Editing a small binder against a Panacea domain protein

The target is a Panacea domain-containing protein from Eubacteriales.

Target sequence: MNIFEVAKYFLNTMPMTHKKLQKMCYYAYVWYYVLNNRPLFDNKFQAWEHGPVDPGLYKEYKKYRYHTIEQHEDLDINEDVMVFLNMIIDKYGDLNAGDLEDLSHLELPWKIARGDKLSFESSNDPIEDKYIKTFYLKEYGDISKKEVNFKDKIKEYREKELLYV

Starting binder sequence: MSGYGFTEEEFKKYRRYVLRLARINNGKYSELVDKKARSVLKGQFKSQEDLDAFLAIVKKEIEENGVTEEDFYQQ

This is the structural model for those sequences.
């Protein structure tokens, strides 16, 4: 598959902003890779200021700016992939773009790719598979088999972000 | 805002950072937002007075306009 087919699937299921779409595609890549030990599509995600971004997806969808995208396109997707993407929607679909940004910021793969950069500094540094592989299962377990309270993780992150210097 | 000797792009980045802290804080500029912003941004400004003036402007914008998704759109 390619990332544009994944994006079209998410947009067929629910309207969302470009920023949320990027994160939904990121977490689809992450969990497919860690659960199946093979990529769903090529990893081109970079550690941008506001979370993981695929530059090709950015080029396609930047025209919508901050507006919600409403798009429905015919799509031929393998049933096993469709079941997997529905699981991603179940786990992440109720989080808004800001929630998903903050979630990515608390996770090691994005943080390592940022290195010593200040939170407002630009970066095109890649988010690498080796850190994805070692972080997500260890941190959350297999999310297809258990409930993870991402909202609690985000709340804890936000409290620490404001209070800890 | 461009009067601080920074490029317009640098100003937009610092402003967006403060707006993000406010978004984290339910859309409000509080003492917590102020302290965190000062801690992170002090090295980017030549003087405390410049940082004070900058944060006063952004605080006023947040109080008058709130924080919206448009604020985080990058040109």
């Amino acid at each position: 598959m390619n990332i544009f087919e994944v994006a079209k699937y998410f947009l067929n299921t629910m309207p969302m902003t470009h920023k949320k779409l990027q994160k939904m595609c990121y977490y689809a890549y992450v969990w497919y890779y860690v659960l199946n030990n093979r990529p769903l599509f090529d990893n081109k995600f970079q550690a941008w200021e506001h979370g993981p971004v695929d530059p090709g997806l950015y080029k396609e969808y930047k025209k919508y700016r901050y507006h919600t995208i409403e798009q429905h396109e015919d799509l031929d997707i393998n049933e096993d992939v469709m079941v997997f993407l529905n699981m991603i929607i179940d786990k992440y679909g109720d989080l808004n773009a800001g929630d998903l940004e903050d979630l990515s910021h608390l996770e090691l793969p994005w943080k390592i790719a940022r290195g010593d950069k200040l939170s407002f500094e630009s970066s095109n540094d890649p988010i690498e598979d080796k850190y994805i592989k070692t972080f997500y299962l260890k941190e959350y377990g297999d999310i297809s088999k258990k409930e993870v309270n991402f909202k609690d993780k985000i709340k804890e992150y936000r409290e620490k972000e404001l209070l800890y210097v | 805002m461009s009067g601080y000797g920074f490029t317009e792009e640098e100003f937009k980045k610092y402003r967006r950072y403060v707006l993000r802290l406010a978004r984290i804080n339910n859309g409000k500029y509080s003492e917590l937002v102020d302290k965190k912003a000062r801690s992170v941004l002090k090295g980017q400004f030549k003087s405390q007075e410049d940082l004070d003036a900058f944060l006063a402007i952004v605080k006023k914008e947040i109080e008058e306009n709130g924080v919206t998704e448009e604020d985080f759109y990058q040109q």

All structures and binding effects here come from a computer model's assessment of the interface, not from measurements.

Design 1. Binder Val40, in helix 2, rests against the target's Phe120. What does Val40→Met do? Prediction: Computed binding is essentially unchanged. Methionine only grazes target Leu118 and Phe120, so its extra length seems to add no useful packing. The starting sequence remains the best design so far.

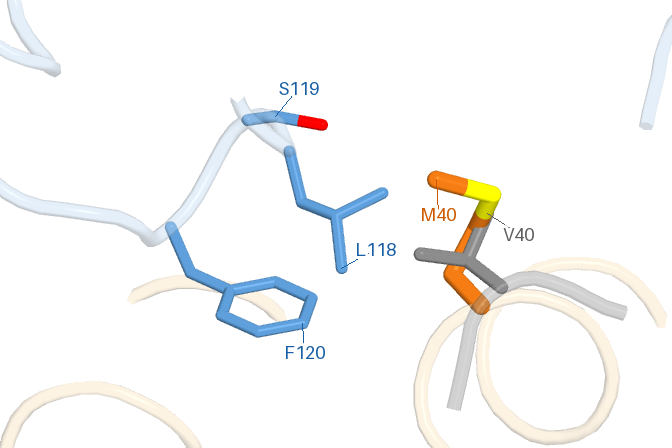
Val40→Met, with the old side chain in gray, the new one in orange, and target Leu118, Ser119 and Phe120 in blue. Dashes in these pictures mark polar contacts in a single prediction; a bond that most other predictions lack is treated as absent in the text.

Design 2. Binder Arg23, in helix 1, forms a salt bridge with target Glu101 but lies near the target's positive Lys19, while binder Leu32, in helix 2, touches target Leu163. How does Arg23→Gln/Leu32→Ile fare? Prediction: Computed binding goes down sharply, and the model cannot place the binder reliably. Losing the salt bridge may cost more than relieving the repulsion gains, or isoleucine's branching may fit poorly. Neither edit is kept.

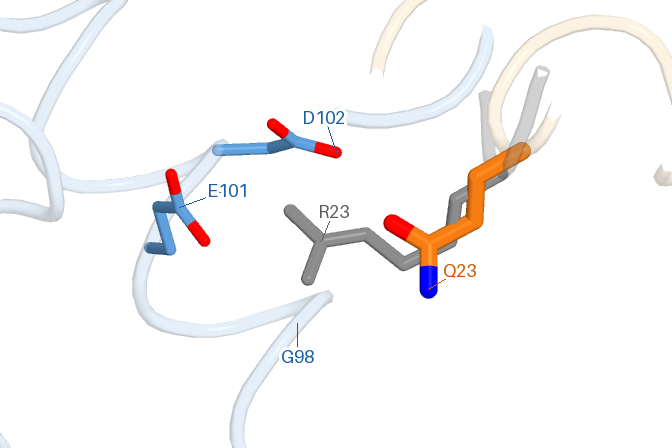
Arg23→Gln beside target Gly98, Glu101 and Asp102.

Design 3. Binder Ser39, in helix 2, lies against target Val165, and the binder's loop residue Glu69 brushes target Tyr66. What comes of Ser39→Val/Glu69→Val? Prediction: The design is level with the start by the score and is not adopted. Each valine makes much the same contact as the residue it replaces, suggesting that little of the added nonpolar surface is buried.

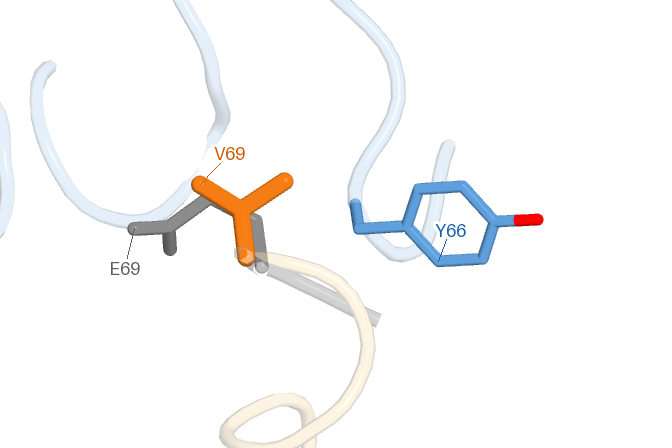
Glu69→Val with target Tyr66.

Design 4. Glu70, in the binder's terminal loop, leans on target Tyr66. Does Glu70→Asp make a difference? Prediction: The edit is predicted to diminish binding and is dropped. Aspartate, one carbon shorter, still meets target Tyr66, and binder Tyr73 gains a hydrogen bond to the backbone of target Lys62. These contacts do not explain the decline.

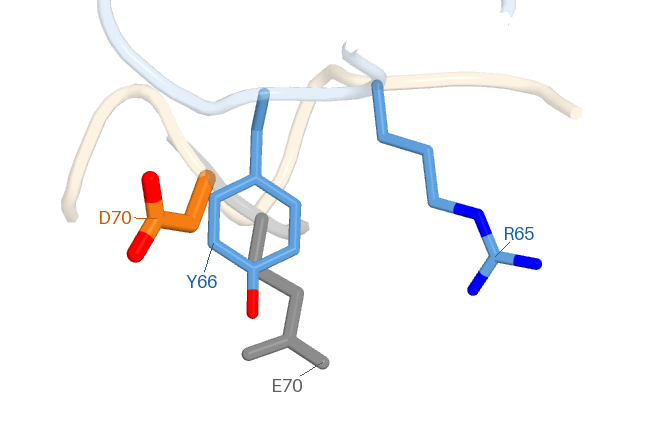
Glu70→Asp next to target Arg65 and Tyr66.

Design 5. Binder Lys35, in helix 2, has no lasting contact with the target. What happens with Lys35→Arg? Prediction: The edit is predicted to stabilize the complex, making this the best design so far. Arginine donates a hydrogen bond to the backbone of target Leu163. Its longer reach and broad guanidinium group probably give it access to a carbonyl that lysine misses.

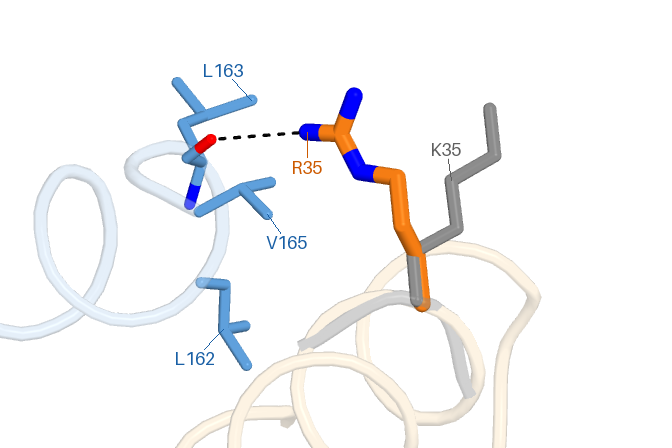
Lys35→Arg with target Leu162, Leu163 and Val165.

Design 6. Binder Leu21, in helix 1, contacts target Leu162. In helix 2, binder Lys36 hydrogen-bonds to the backbone of target Glu161 and Tyr164, and binder Gln44 touches target Phe120. What is the effect of Leu21→Met/Lys36→Phe/Gln44→Asn? Prediction: The design is far inferior by the score and is discarded. No dependable binding arrangement emerges. Phenylalanine cannot supply lysine's hydrogen bonds, a plausible cause, though the other edits may contribute.

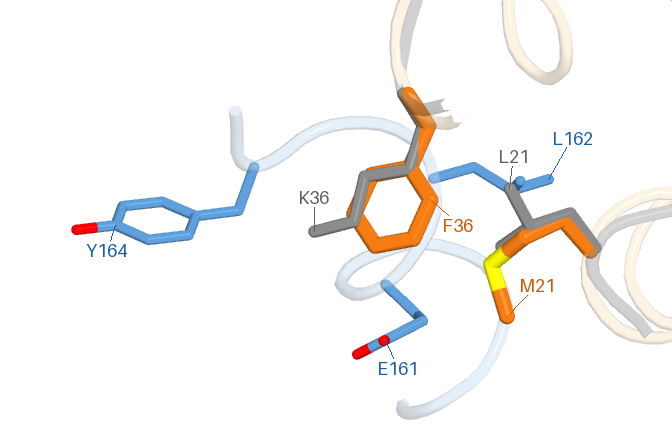
Lys36→Phe and Leu21→Met, overlaid on the earlier design's pose, with target Glu161, Leu162 and Tyr164.

Design 7. Binder Leu21 sits against target Leu162. In the binder's loop, Glu69 skims target Tyr66 and Ala97, and Gln74 skims target Glu49, His50 and Tyr58. Where does Leu21→Trp/Glu69→Trp/Gln74→Arg lead? Prediction: The edits are predicted to destabilize the complex severely, and none is kept. The binder's placement becomes uncertain, so crowding by the two bulky tryptophans is only a guess.

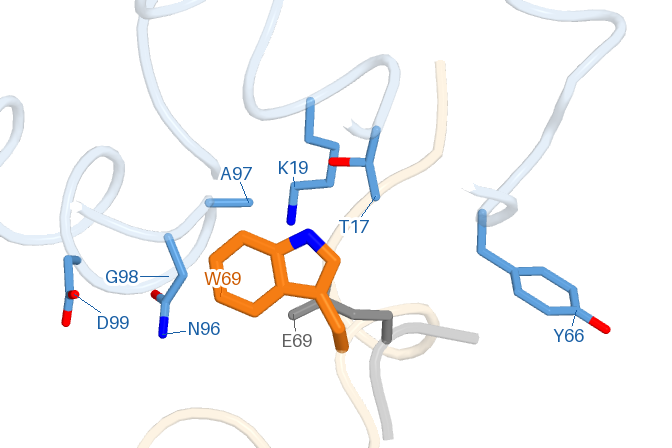
Glu69→Trp, overlaid on the earlier design's pose, with target residues including Lys19, Tyr66 and Ala97.

Design 8. Binder Ile24, in helix 1, nestles against target Arg158 and Leu162. Binder Leu32 now only brushes target Leu162 and Leu163, as the binder's last residue, Gln75, does target Tyr58. What about Ile24→Arg/Leu32→Ile/Gln75→Glu? Prediction: Computed binding falls steeply, and the design is set aside. The new arginine forms a salt bridge with target Asp102 and hydrogen bonds to target His105 and Tyr157, exactly the bonds that binder Arg20 loses as it turns to target Glu49 and Ser119. The two arginines may compete for one site, although the edit at position 24 is not tested alone.

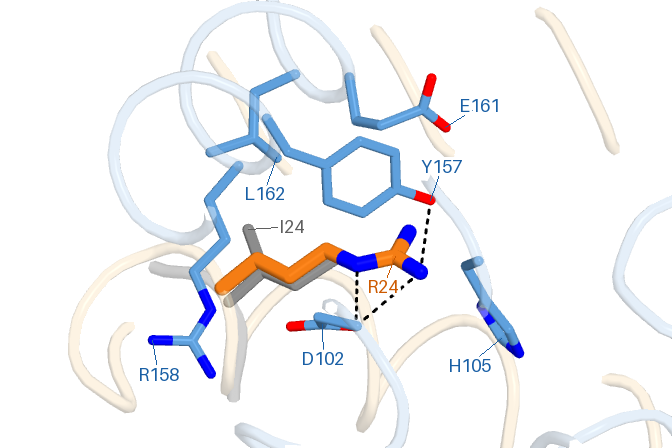
Ile24→Arg among target Asp102, His105, Tyr157 and Arg158.

Design 9. Binder Val33, in helix 2, lightly touches target Leu162, and binder Arg35 bonds to the backbone of target Leu163. How does Val33→Ser/Arg35→Lys compare? Prediction: The pair is predicted to diminish binding greatly and is dropped. Serine keeps the light contact, but the backbone bond disappears and binder Leu21 loses its packing against target Leu162. A small polar residue at position 33 may support this hydrophobic patch less well.

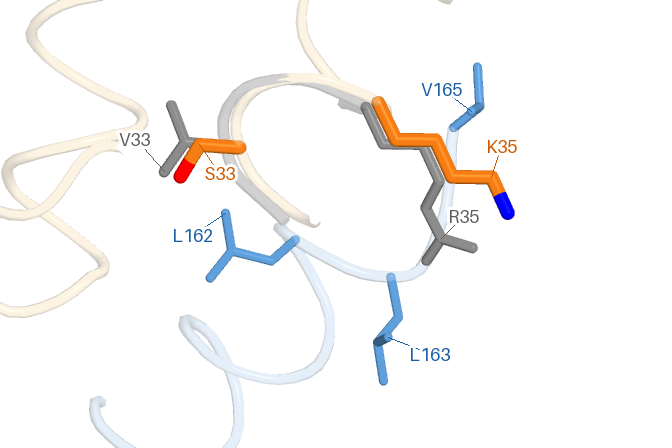
Arg35→Lys and Val33→Ser near target Leu162, Leu163 and Val165.

Design 10. Binder Lys36 lies along target Glu161 and hydrogen-bonds to the target backbone there and at Tyr164. What does Lys36→Tyr do? Prediction: Computed binding drops a long way, so lysine stays. The model settles on no trustworthy pose. A rigid ring probably cannot replace a flexible amine that links two backbone carbonyls, which also fits the phenylalanine in design 6.

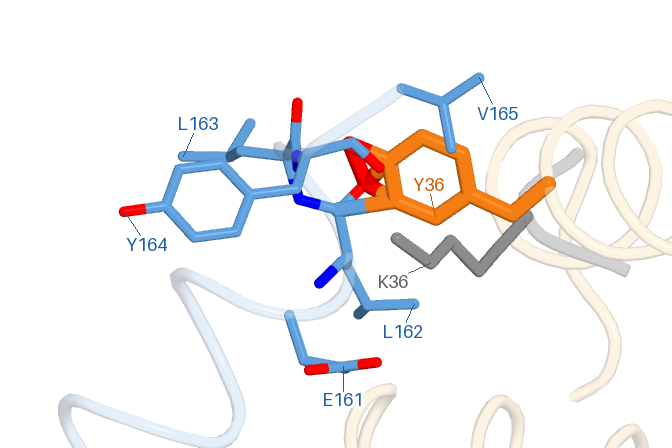
Lys36→Tyr alongside the target stretch from Glu161 to Val165.

Design 11. Binder Arg35 reaches the backbone of target Leu163. What follows from Arg35→Ile? Prediction: The edit is predicted to destabilize the complex strongly and is rejected. Isoleucine makes no stable target contact. The lost hydrogen bond likely matters, and a side chain that branches close to the backbone may also suit this helix less well than arginine or lysine.

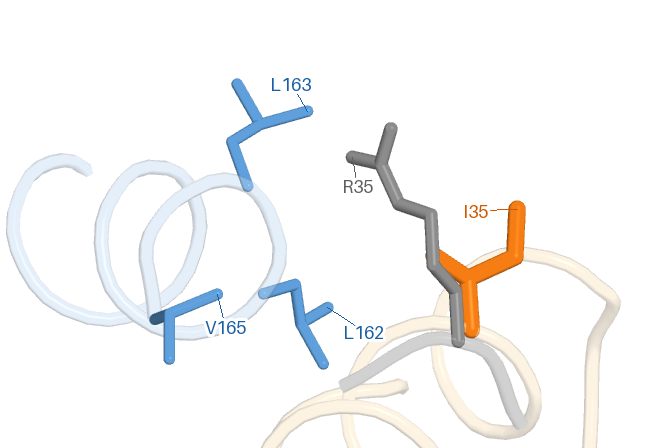
Arg35→Ile with target Leu162, Leu163 and Val165.

Design 12. Binder Arg20, in helix 1, forms salt bridges with target Glu101 and Asp102 and hydrogen bonds to target His105 and Tyr157. Binder Glu69 grazes target Tyr66 and Ala97, and binder Glu70 rests on that tyrosine. How does Arg20→Phe/Glu69→Ala/Glu70→Asn perform? Prediction: It is inferior by the score and is not carried forward. Phenylalanine lies against target Glu161, while both loop positions stay near target Tyr66. Losing arginine's polar network is the likeliest cost, though the three edits cannot be separated.

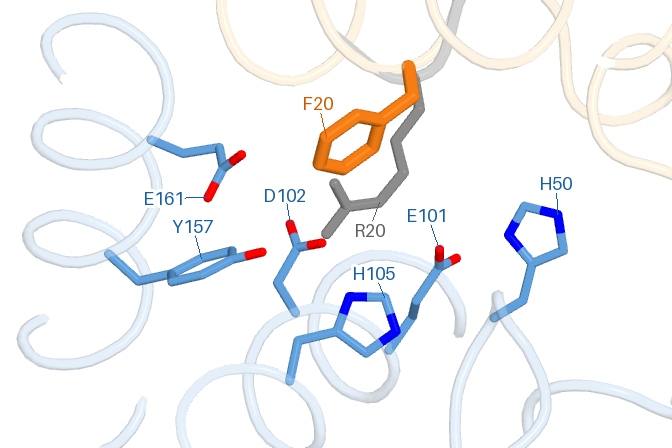
Arg20→Phe among target Glu101, Asp102, His105, Tyr157 and Glu161.

Design 13. Binder Arg35 bonds to the backbone of target Leu163, binder Leu41 in helix 2 contacts target Phe120, and binder Glu70 contacts target Tyr66. What results from Arg35→Lys/Leu41→Phe/Glu70→Asp? Prediction: Computed binding goes down heavily, and the edits are discarded. Positions 41 and 70 keep their partners, but the backbone bond is gone, and new hydrogen bonds elsewhere apparently do not compensate. Designs 4 and 5 suggest that both the aspartate and the lysine contribute.

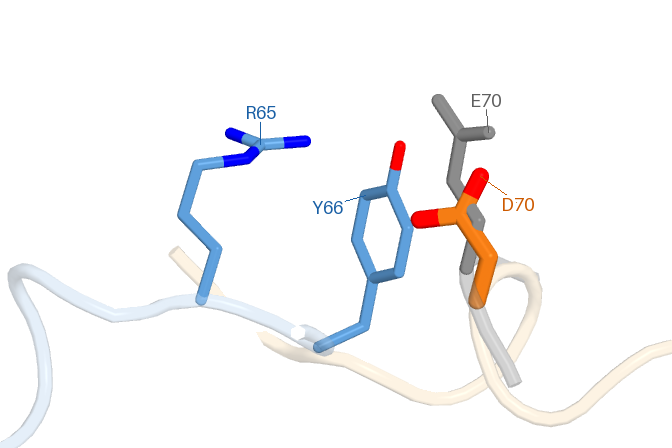
Glu70→Asp beside target Arg65 and Tyr66.

Design 14. In the best design so far, Arg16 in binder helix 1 makes only glancing contact with target Glu49 and His50. What does Arg16→Trp bring? Prediction: It is predicted to diminish binding, so arginine stays. Tryptophan merely brushes target His50, and binder Val40 loses its packing with target Phe120. The ring may disturb nearby packing while giving up a helpful charge near target Glu49.

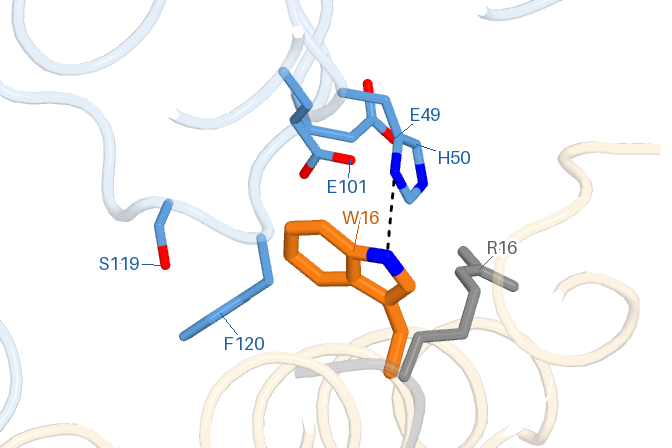
Arg16→Trp with target Glu49, His50 and Phe120.

Design 15. Binder Leu21 presses on target Leu162. In the binder's loop, Glu69 lightly meets target Tyr66 and Ala97, and Phe72 lightly meets target Lys19 and His50. How does Leu21→Tyr/Glu69→Asp/Phe72→Val turn out? Prediction: It is markedly inferior by the score, has no reliable bound structure, and is dropped. Methionine, tryptophan and tyrosine at position 21 all accompany this result, hinting at a space sized for leucine, but each comes with other edits.

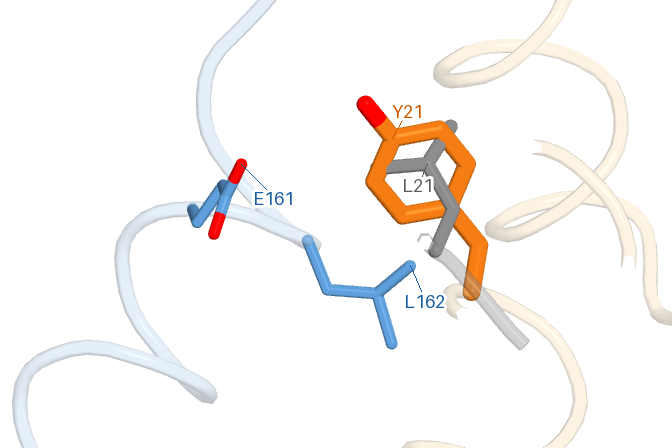
Leu21→Tyr next to target Glu161 and Leu162.

Design 16. Binder Ile24 contacts target Arg158 and Leu162, while binder Phe54, in helix 3, has no persistent target contact. What happens with Ile24→Tyr/Phe54→Leu? Prediction: Computed binding goes up, and both edits enter the best design so far. Tyrosine keeps isoleucine's partners and adds target Asp102, Leu106 and Glu161. Binder Arg20 trades its hydrogen bonds to target His105 and Tyr157 for one to target His50. The broad ring probably helps by spanning two helical stretches of the target, though an indirect effect from position 54 remains possible.

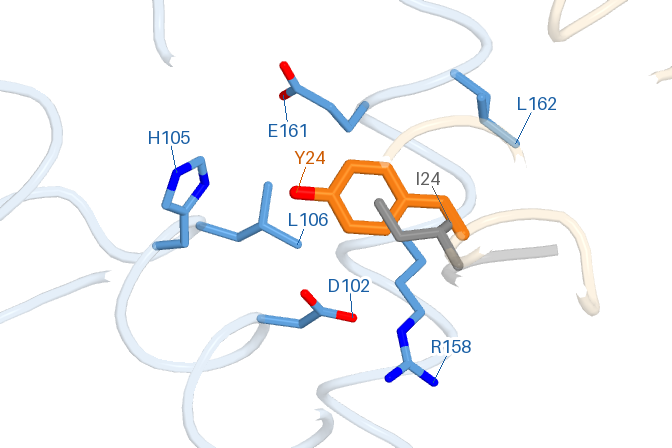
Ile24→Tyr among target Asp102, Leu106, Arg158, Glu161 and Leu162.

Design 17. Binder Tyr17, in helix 1, lies against target Phe120. What is the effect of Tyr17→Arg? Prediction: The edit is predicted to destabilize the complex substantially and is not kept. Arginine contacts target Ser119 instead, suggesting that this position needs a hydrophobic side chain to cover the target's phenyl ring.

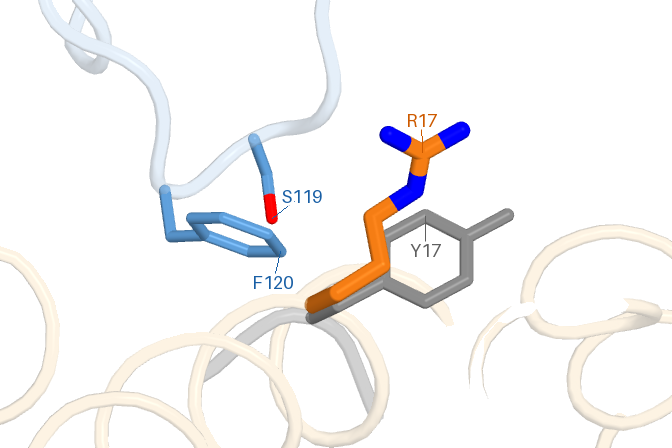
Tyr17→Arg with target Ser119 and Phe120.

Design 18. Binder Tyr17 touches target Phe120, binder Arg35 now rests on target Val165, and the binder's loop residue Tyr73 lies against target Arg65 and Tyr66. How does Tyr17→Leu/Arg35→Lys/Tyr73→Phe fare? Prediction: The combination is predicted to boost binding, and all three edits are kept. Leucine and phenylalanine retain the tyrosines' partners, while lysine only skims target Val165. Binder Arg20 regains its hydrogen bond to target His105, though binder Leu41 and Glu70 lose their packing contacts. Nonpolar surface seems sufficient at positions 17 and 73, and binder Arg35 may be dispensable because its backbone bond has already gone. No single edit can be credited.

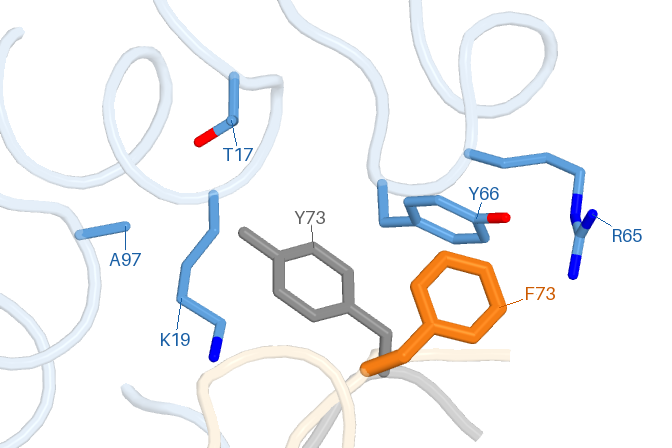
Tyr73→Phe with target residues including Lys19, Arg65 and Tyr66.

Design 18 is the best overall and is far superior to the start by the score. It carries Tyr17→Leu/Ile24→Tyr/Phe54→Leu/Tyr73→Phe, with position 35 back at its original lysine.

Final binder sequence: MSGYGFTEEEFKKYRRLVLRLARYNNGKYSELVDKKARSVLKGQFKSQEDLDALLAIVKKEIEENGVTEEDFFQQ

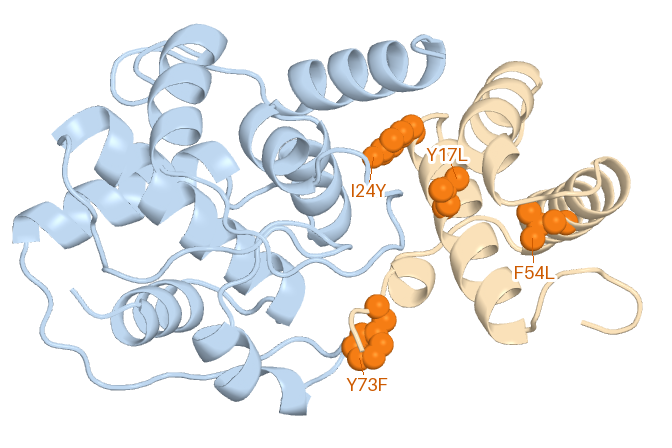
The final complex, with the target in pale blue, the binder in pale orange, and side chains that differ from the start as orange spheres.

For this target, the predictions favor a first helix that combines positive charge with hydrophobic packing. Binder Arg20 and Arg23 engage the acidic patch of target Glu101 and Asp102. Leucine or tyrosine at binder position 17 covers target Phe120, binder Leu21 meets target Leu162, and tyrosine at position 24 spreads from target Leu106 to Leu162. In helix 2, the predictions favor binder Lys36 as a flexible hydrogen-bond donor to the target backbone, and arginine at position 35 where it can reach that backbone too. In the final binder's loop, Phe73 provides an aromatic face for target Arg65 and Tyr66, and Glu69 pairs with target Lys19.

Single edits argue against tryptophan at binder position 16, arginine at 17, isoleucine at 35, tyrosine at 36 and aspartate at 70. Combined edits suggest, less firmly, avoiding larger residues at 21, arginine at 24, isoleucine at 32, and any loss of positive charge at 20 or 23.